Q: The target is a bacterial dihydrolipoyllysine-residue acetyltransferase component of the pyruvate dehydrogenase complex: MSNIVEVRMPKYPECWETCGNCGSGEVVIQTLLVRPGDEIGRDDTILVLETGKVALDIPSPQAGRVVGVFVDEGDLVAEGQLLLTIELA

The starting antibody Fv, numbered sequentially along each chain, is: VH: QVQLVQSGAEVKKPGASVKVSCKASGYTFTDYYIHWVRQAPGQGLEWMGYINPKDGKTKYAQNFQDRVTMTRDTSISTAYMELSRLRSDDTAVYYCARFLSPNDDDDRDYWGQGTTVTVSS VL: DIVMSQSPSSLSASVGDRVTITCKSSQSKSENIFIIFAMAWYQQKPGKSPKLLIYWGKNRASGVPDRFSGSGSGTDFTLTISSLQPEDFATYYCQQEFDGTTFGQGTKLEIK

Predicted starting complex, target first:
């Protein structure tokens, strides 16, 4: 319990917001690859985002056990949004 | 076909200003940012800033913040970059560019031909 | 702002060689995992405008041959040319577009 950290959507690249070439304007969870109770390593893919033309594999920033998952496939997501909580070893 | 055509070479004295134009054709001008990048002789690329032609909003590189003004005229699909209080180290080729849009049909960038600005006493 | 440190500054190689050019970002992947998706590589020949080779870290721009590839890990981003051709002797720049735009200082690739 004492070592639970939040995994949040990081800041998007400026070109995703400020240029005509940056996505369709929506960032959607295409695939969710983790469930509560899963053990994951650093850089394991936890979800896949769809940004229009390309799909992006999102790695875990930390190793640990997944405690909570706060998003679902098909959700629109924004920078700073809570994705999951991880219990560190 | 996408094309960016810039105004001709300029020779200026220190302390003057220069305004370079960049005329766009072959696409909807207001749908894409225009970036300005310069290159001094024998040196690398230096980003100066961008303008959103739709609303005229700009972002400038820190080194140019107090000397550069970027504008556009949507009626003639033309972007402008003005650099004031010129010094000899502003001698460079100045480029306008439309950076890549991965959401478009083609995956490439477009650059103007460059405008040589020479600042000498 | 984000600084891009590119190495080497120059490189001598022969036709057919494999070369690797590296660019380091002052902003680490551990701070933002999306920085690689704002990385690009450009080629420039004397007297010509720059030409995009690689965008979003690894995607080849239109018309760019397969021998050009990009990759990244942490703050290190690389351009690899698997078998140099005569037309590949040029100057190469990395670029970030995460916050504004910053170019690396360039790598001049010369014929040996």
């Amino acid at each position: 319990m004492s070592n639970i950290v939040e995994v949040r959507m990081p800041k998007y690249p400026e070109c995703w917001e400020t240029c005509g070439n940056c996505g369709s304007g929506e960032v959607v969870i295409q695939t969710l690859l983790v469930r509560p109770g899963d053990e994951i390593g650093r850089d394991d893919t936890i979800l896949v985002l769809e940004t229009g033309k390309v799909a992006l594999d999102i790695p875990s920033p930390q190793a640990g056990r997944v405690v909570g998952v706060f998003v679902d496939e098909g959700d629109l997501v924004a920078e700073g949004q809570l994705l999951l909580t991880i219990e560190l070893a | 076909q996408v094309q960016l055509v810039q105004s001709g070479a300029e020779v200026k004295k220190p302390g003057a200003s220069v305004k370079v134009s960049c005329k766009a054709s072959g696409y909807t001008f207001t749908d894409y940012y225009i970036h300005w990048v310069r290159q001094a002789p024998g040196q690398g690329l230096e980003w100066m800033g961008y303008i959103n032609p739709k609303d005229g909003k700009t972002k400038y590189a820190q080194n140019f913040q107090d000397r550069v003004t970027m504008t556009r005229d949507t009626s003639i699909s033309t972007a402008y970059m003005e650099l004031s209080r010129l010094r000899s180290d502003d001698t460079a080729v100045y480029y306008c560019a439309r950076f890549l849009s991965p959401n478009d049909d083609d995956d490439r960038d477009y650059w103007g031909q460059g405008t040589t600005v020479t600042v000498s006493s | 702002d984000i600084v891009m440190s590119q190495s080497p500054s120059s490189l001598s190689a022969s036709v057919g060689d494999r070369v690797t050019i590296t660019c380091k970002s002052s902003q680490s992947k551990s701070e933002n995992i999306f920085i690689i998706f704002a990385m690009a590589w450009y080629q420039q020949k004397p007297g010509k405008s720059p030409k995009l080779l690689i965008y979003w870290g690894k995607n080849r721009a239109s018309g760019v041959p397969d021998r050009f590839s990009g990759s990244g890990s942490g703050t290190d981003f690389t351009l690899t040319i698997s078998s140099l051709q005569p037309e590949d002797f040029a100057t190469y720049y990395c670029q970030q577009e995460f916050d504004g735009t910053t170019f690396g200082q360039g790598t001049k690739l010369e014929i040996k």

A: Every structure and binding outcome here is computed, with nothing measured.

Q: Heavy Leu100 has no steady contact, while light Asn32 hydrogen-bonds to target Lys11's backbone. True or false: heavy L100D with light N32D changes predicted binding very little.

A: True, so the start remains the working design. Heavy Asp100 gains a salt bridge to target Lys53, but light Asp32 loses the backbone bond. The changes may cancel.

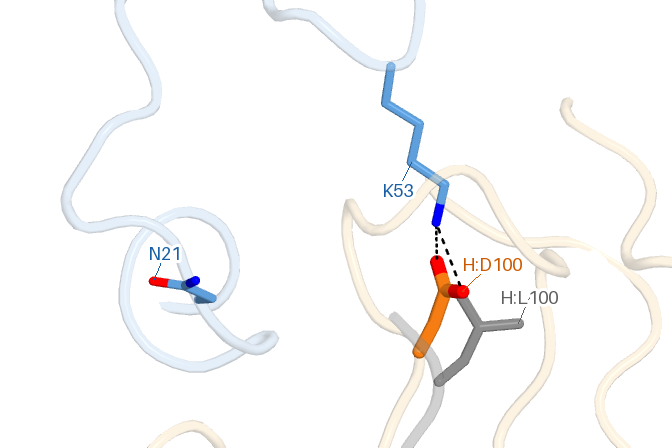
Heavy L100D near target Asn21 and Lys53, with the old side chain gray, the new orange and target residues blue. Throughout, dashed lines are the polar contacts of just the one model drawn; the discussion ignores those that don't recur across predictions.

Q: Light Ile33 rests against target Pro10 and Pro59. Tighter or looser after light I33Y?

A: Tighter, by prediction, and this becomes the working design. The tyrosine lies against target Pro10 and Pro61, probably because aromatic rings pair well with prolines.

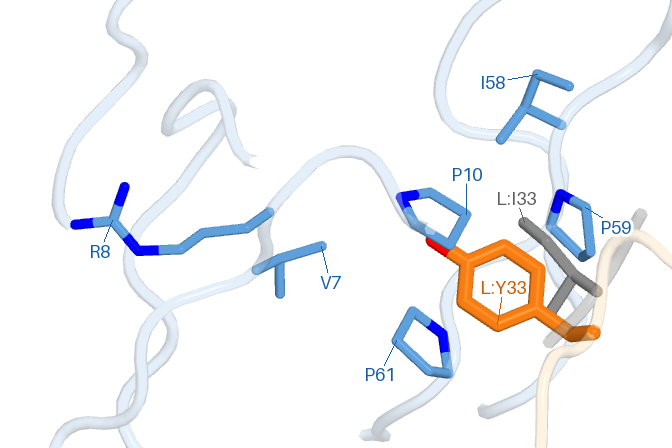
Light I33Y beside target Pro10, Pro59 and Pro61.

Q: Heavy Pro102 grazes target Cys19 and Lys53. How would a heavy P102Q mutant fare?

A: Likely on par with the working design, which stays. Glutamine hydrogen-bonds to the backbone of target Trp16 and Thr51, but light Trp56 loses contact with that threonine, perhaps offsetting the gain.

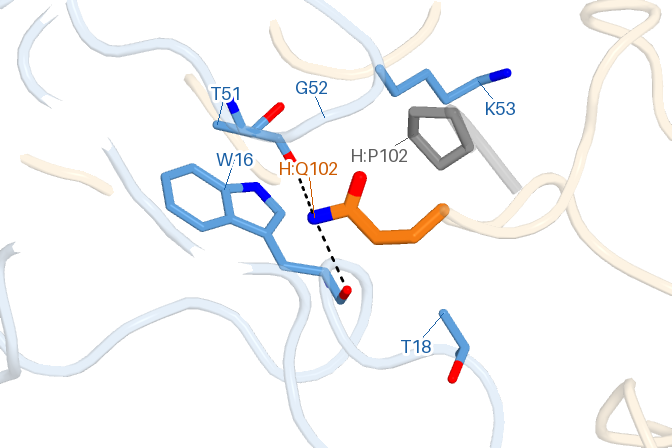
Heavy P102Q near target Trp16 and Thr51, with the old binder laid onto the new pose.

Q: Light Ala38 touches target Pro13. True or false: light A38K makes little difference.

A: False; predicted binding deteriorates sharply. The mutant cannot be placed reliably on the target. A long, charged side chain may not fit here.

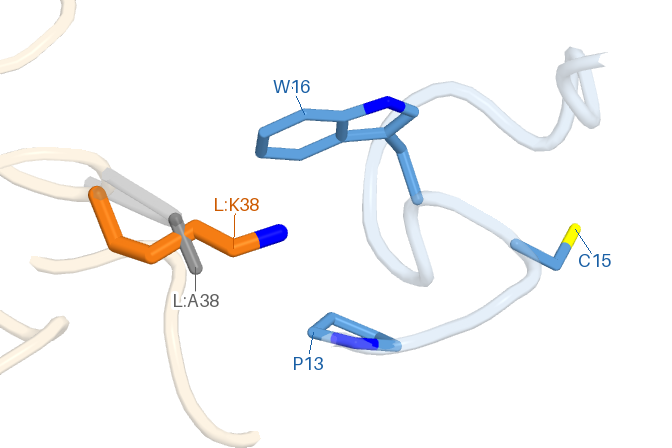
Light A38K with target Pro13, Cys15 and Trp16.

Q: Light Glu97 pairs backbone to backbone with target Glu14 and Cys15, and light Asp99 sits near that Glu14's like charge. Tighter or looser after light E97P and D99K?

A: Much looser in the prediction, with no dependable pose. Proline lacks a backbone amide hydrogen and could disrupt the pairing, but this mutant cannot separate the swaps.

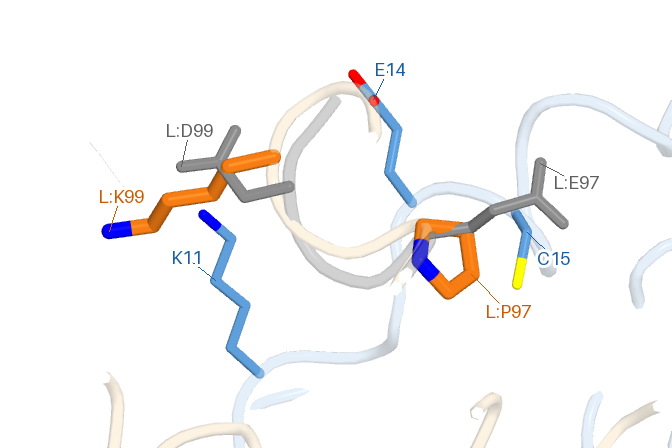
Light E97P and D99K near target Lys11, Glu14 and Cys15, with the mutant laid onto the earlier pose.

Q: Back at light Ala38, against target Pro13, how would light A38Y fare?

A: Likely worse than the working design. Tyrosine bonds to target Lys11's backbone and touches Tyr12 and Pro13, but the pose shifts, and light Phe34 loses target Met9 and Trp16. Together with the lysine result, this suggests limited room.

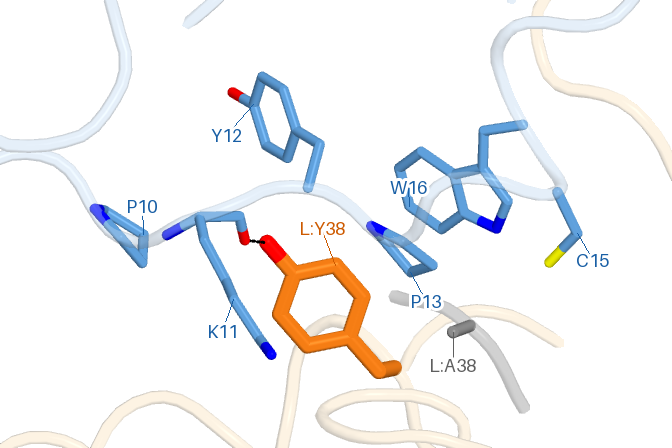
Light A38Y with target Lys11, Tyr12 and Pro13.

Q: True or false: light E97P alone, at the backbone pairing with target Glu14 and Cys15, changes little.

A: False; modelled binding weakens. The proline touches target Thr18 instead, the binder shifts, and heavy Lys59 loses its salt bridge to target Glu14. The pairing probably holds the binder in register.

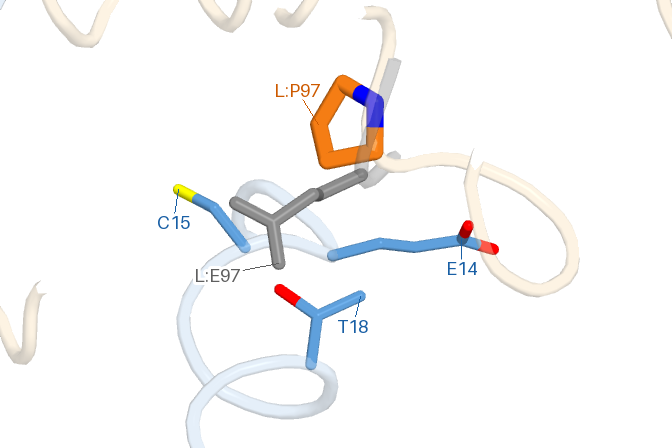
Light E97P with target Glu14, Cys15 and Thr18.

Q: Heavy Tyr33 leans on target Thr18. Tighter or looser after heavy Y33R?

A: Predicted tighter, and the swap is kept. Arginine forms a salt bridge with target Glu17, bonds to Glu14's backbone and touches Cys19. Its positive charge seems well placed for this acidic stretch.

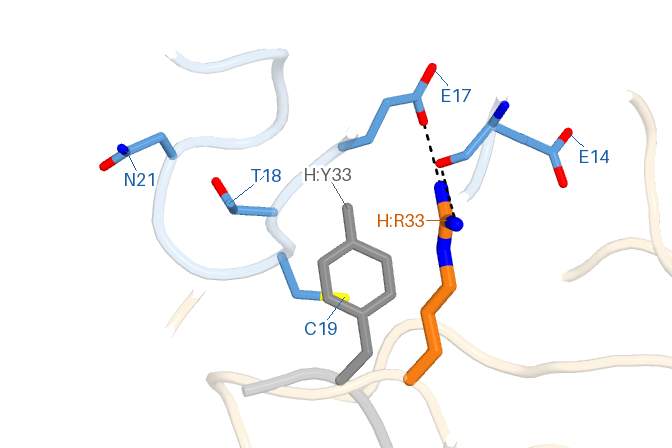
Heavy Y33R with target Glu14, Glu17, Thr18 and Cys19.

Q: Light Tyr33 now bonds to target Arg8's backbone besides touching Pro10 and Pro61, and light Glu97 retains its backbone pairing. How would light Y33F with E97P fare?

A: Likely far worse than the working design, and no reliable pose emerges. E97P already hurts alone; removing the tyrosine hydroxyl may compound that.

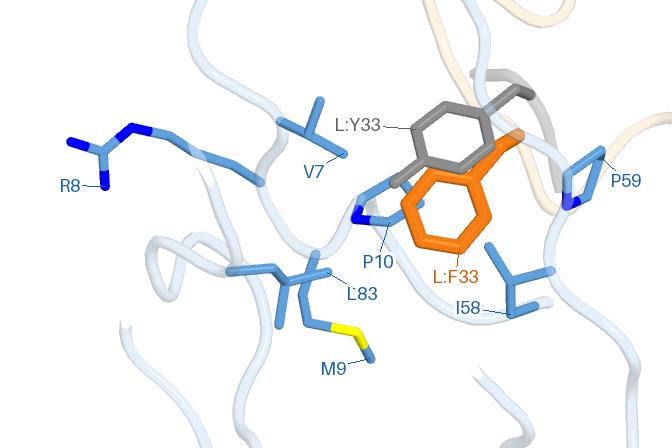
Light Y33F near target Arg8, Pro10 and Ile58.

Q: Heavy Asp31 brushes target Cys19 and Gly20. Light Phe37 contacts target Trp16, Leu56, Ile58 and Pro59. True or false: heavy D31W with light F37W matters little.

A: False; computed binding falls steeply. Heavy Trp31 makes a backbone bond with target Cys19, and light Trp37 reaches target Met9, Leu49 and Asp57. However, light Tyr33 loses target Arg8 and Pro10. Added bulk may displace useful contacts, though neither swap can be singled out.

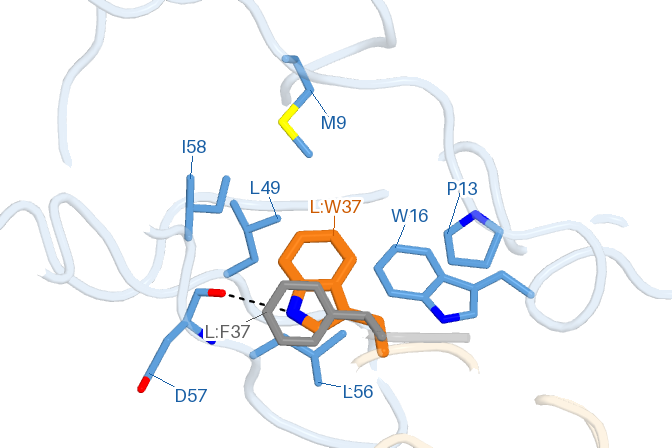
Light F37W among target Met9, Trp16, Leu56 and Ile58.

Q: Heavy Asn103 touches target Thr18, while light Phe34 nestles among target Met9, Pro10, Tyr12, Pro13, Trp16, Leu49 and Ile58. Tighter or looser after heavy N103D and light F34L?

A: Tighter, as modelled, and both carry forward. The aspartate still touches target Thr18, and the leucine keeps Pro10, Tyr12, Pro13 and Ile58. Light Tyr33 gains target Ile58, and light Phe98 gains target Tyr12. A smaller side chain may let neighbours settle, but either swap could be responsible.

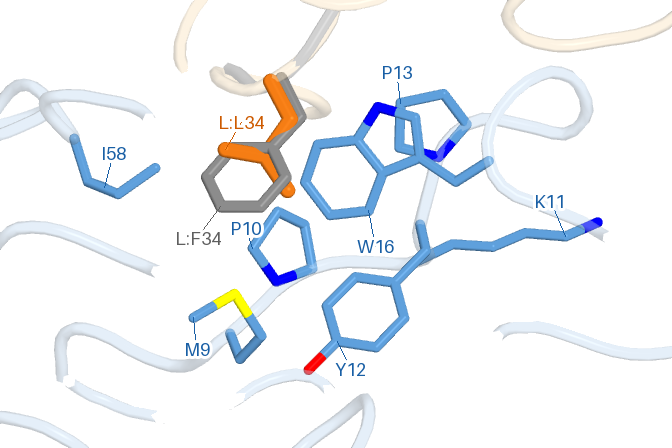
Light F34L among target Pro10, Tyr12, Pro13 and Ile58.

Q: Heavy Asp104 bonds through its backbone to target Lys53. Were the binder to carry heavy D104Y, how would it fare?

A: Likely worse than the working design. Tyrosine makes no lasting contact. Losing negative charge near the lysine, or reshaping the loop, could explain it.

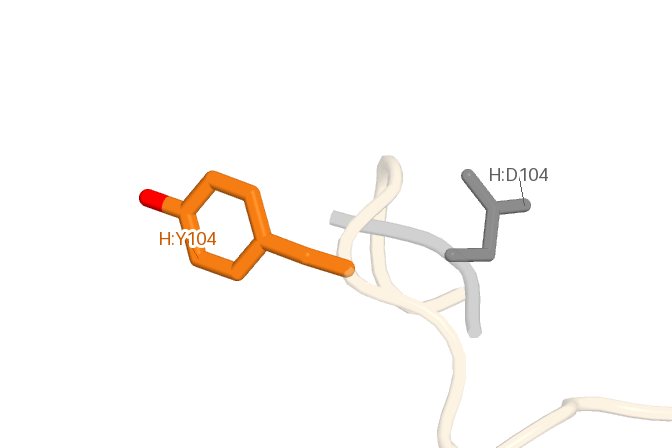
Heavy D104Y, with no target residue close enough to draw.

Q: Light Tyr33 engages target Arg8, Pro10, Ile58 and Pro61. True or false: light Y33P leaves binding much the same.

A: False; predicted binding declines. Proline retains only target Pro10, and light Phe37 loses target Ile58 and Pro59. Tyrosine's reach and hydrogen bonding probably matter.

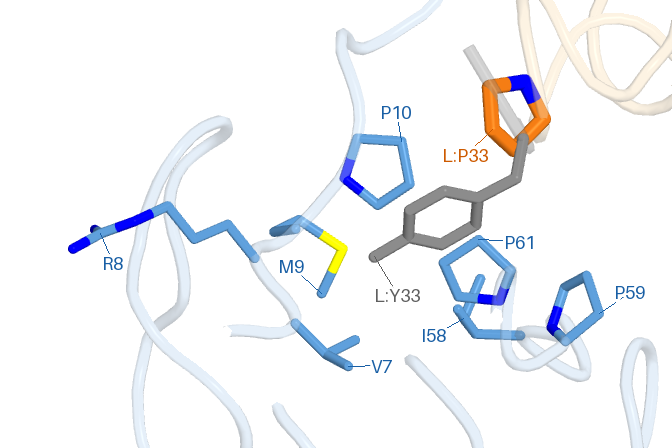
Light Y33P with target Arg8, Pro10, Ile58 and Pro61.

Q: Heavy Pro102 now lies against target Trp16, Glu17 and Thr18. Tighter or looser after heavy P102D?

A: Looser, by prediction. Aspartate trades that packing for a bond to target Lys53's backbone, and light Trp56 loses target Thr51 and Leu56. Since glutamine is tolerated in an earlier design, negative charge near target Glu17 may be the trouble.

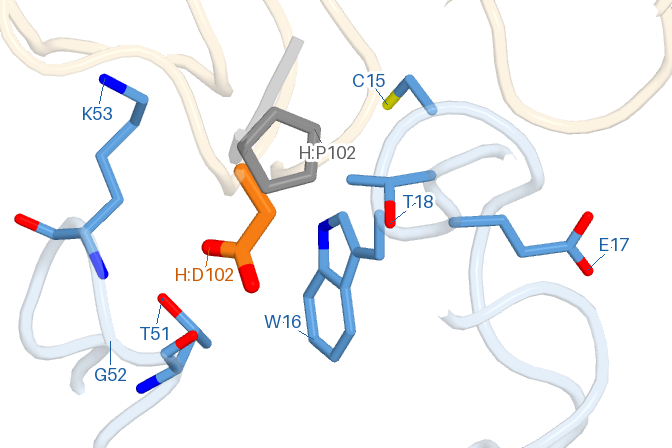
Heavy P102D with target Trp16, Glu17, Thr18 and Lys53.

Q: Light Gly100's backbone bonds to target Glu14. How would light G100Y fare?

A: Likely level with the working design, so glycine stays. The bond survives, presumably because it needs no particular side chain. Heavy Lys54 gains a bond to target Cys19, while heavy Tyr50 loses one to target Glu14.

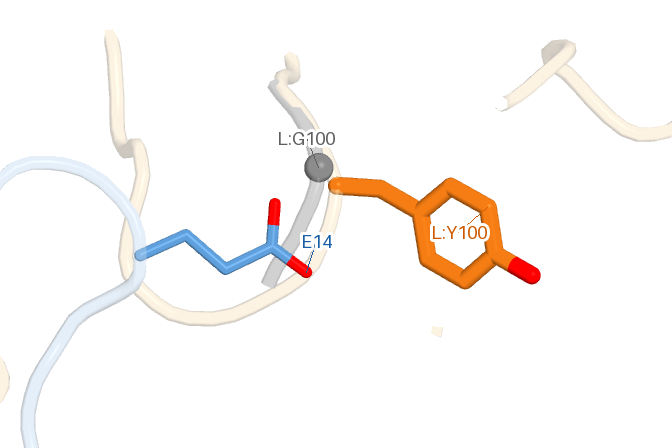
Light G100Y beside target Glu14.

Q: Light Tyr55, in the framework, touches target Lys53, and light Asp99 remains near target Glu14. True or false: light Y55W with D99N has little effect.

A: False; predicted binding improves, and both join the working design. Tryptophan adds target Val54, asparagine only skims Glu14, and heavy Asp103 gains bonds to the backbone of target Cys19 and Gly20. Broader packing, relieved repulsion or both may contribute.

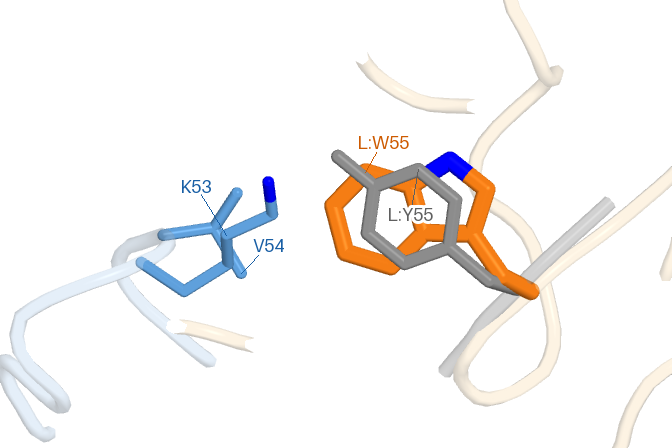
Light Y55W beside target Lys53 and Val54.

Q: With light Asn99 just skimming target Glu14, is binding tighter or looser after light N99K?

A: Predicted to be far looser. Despite their opposite charges, lysine lies against target Glu14 without a salt bridge. Heavy Tyr50 loses its hold on that glutamate, and heavy Pro102 loses target Trp16. Lysine may intrude on an already well-partnered residue.

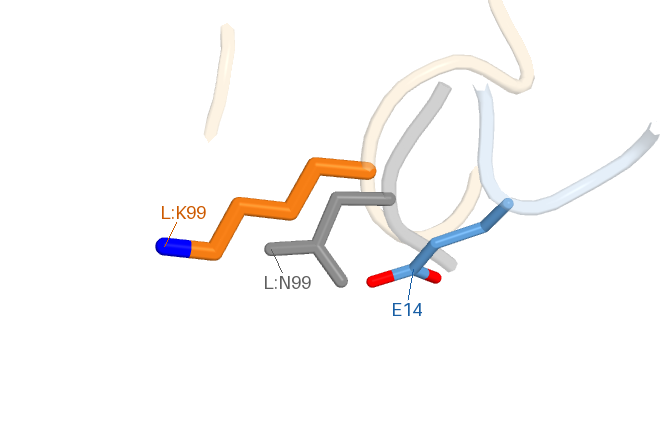
Light N99K beside target Glu14.

Q: Which design comes out best overall?

A: The one with heavy Y33R and N103D plus light I33Y, F34L, Y55W and D99N. It is predicted to bind far better than the start, with a confidently modelled interface: VH: QVQLVQSGAEVKKPGASVKVSCKASGYTFTDYRIHWVRQAPGQGLEWMGYINPKDGKTKYAQNFQDRVTMTRDTSISTAYMELSRLRSDDTAVYYCARFLSPDDDDDRDYWGQGTTVTVSS VL: DIVMSQSPSSLSASVGDRVTITCKSSQSKSENYLIIFAMAWYQQKPGKSPKLLIWWGKNRASGVPDRFSGSGSGTDFTLTISSLQPEDFATYYCQQEFNGTTFGQGTKLEIK

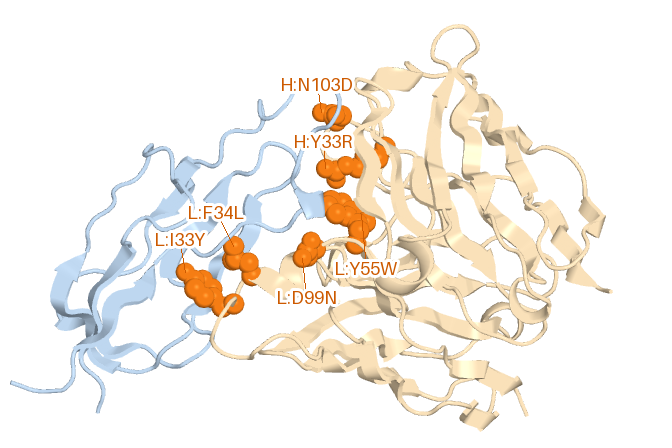
The final complex, with the target pale blue, the binder pale orange and side chains that differ from the start as orange spheres.

Q: What does this target want from a binder?

A: On the target's hydrophobic surface around Pro10, Pro13, Trp16 and Ile58, the predictions favor light Tyr33, Leu34 and Phe37, with a small light Ala38. Aromatic light Trp55 and Trp56 cover target Lys53 and Val54.

At target Glu14, they favor backbone bonds from light Glu97, Phe98 and Gly100, polar partners in heavy Tyr50 and Lys59, and a neutral light Asn99. Positive heavy Arg33 meets target Glu17, acidic heavy Asp104 and Asp107 meet target Lys53, and heavy Asp103 bonds to the target's Cys19–Gly20 backbone. Support for heavy Asp103 and light Leu34, Trp55 and Asn99 as improvements comes only from paired swaps.

The predictions disfavor bulk at light 38, proline at light 33 or 97, lysine at light 99, aspartate at heavy 102, tyrosine at heavy 104, and tryptophans together at heavy 31 and light 37. New contacts appear to help most when they leave the surrounding ones intact.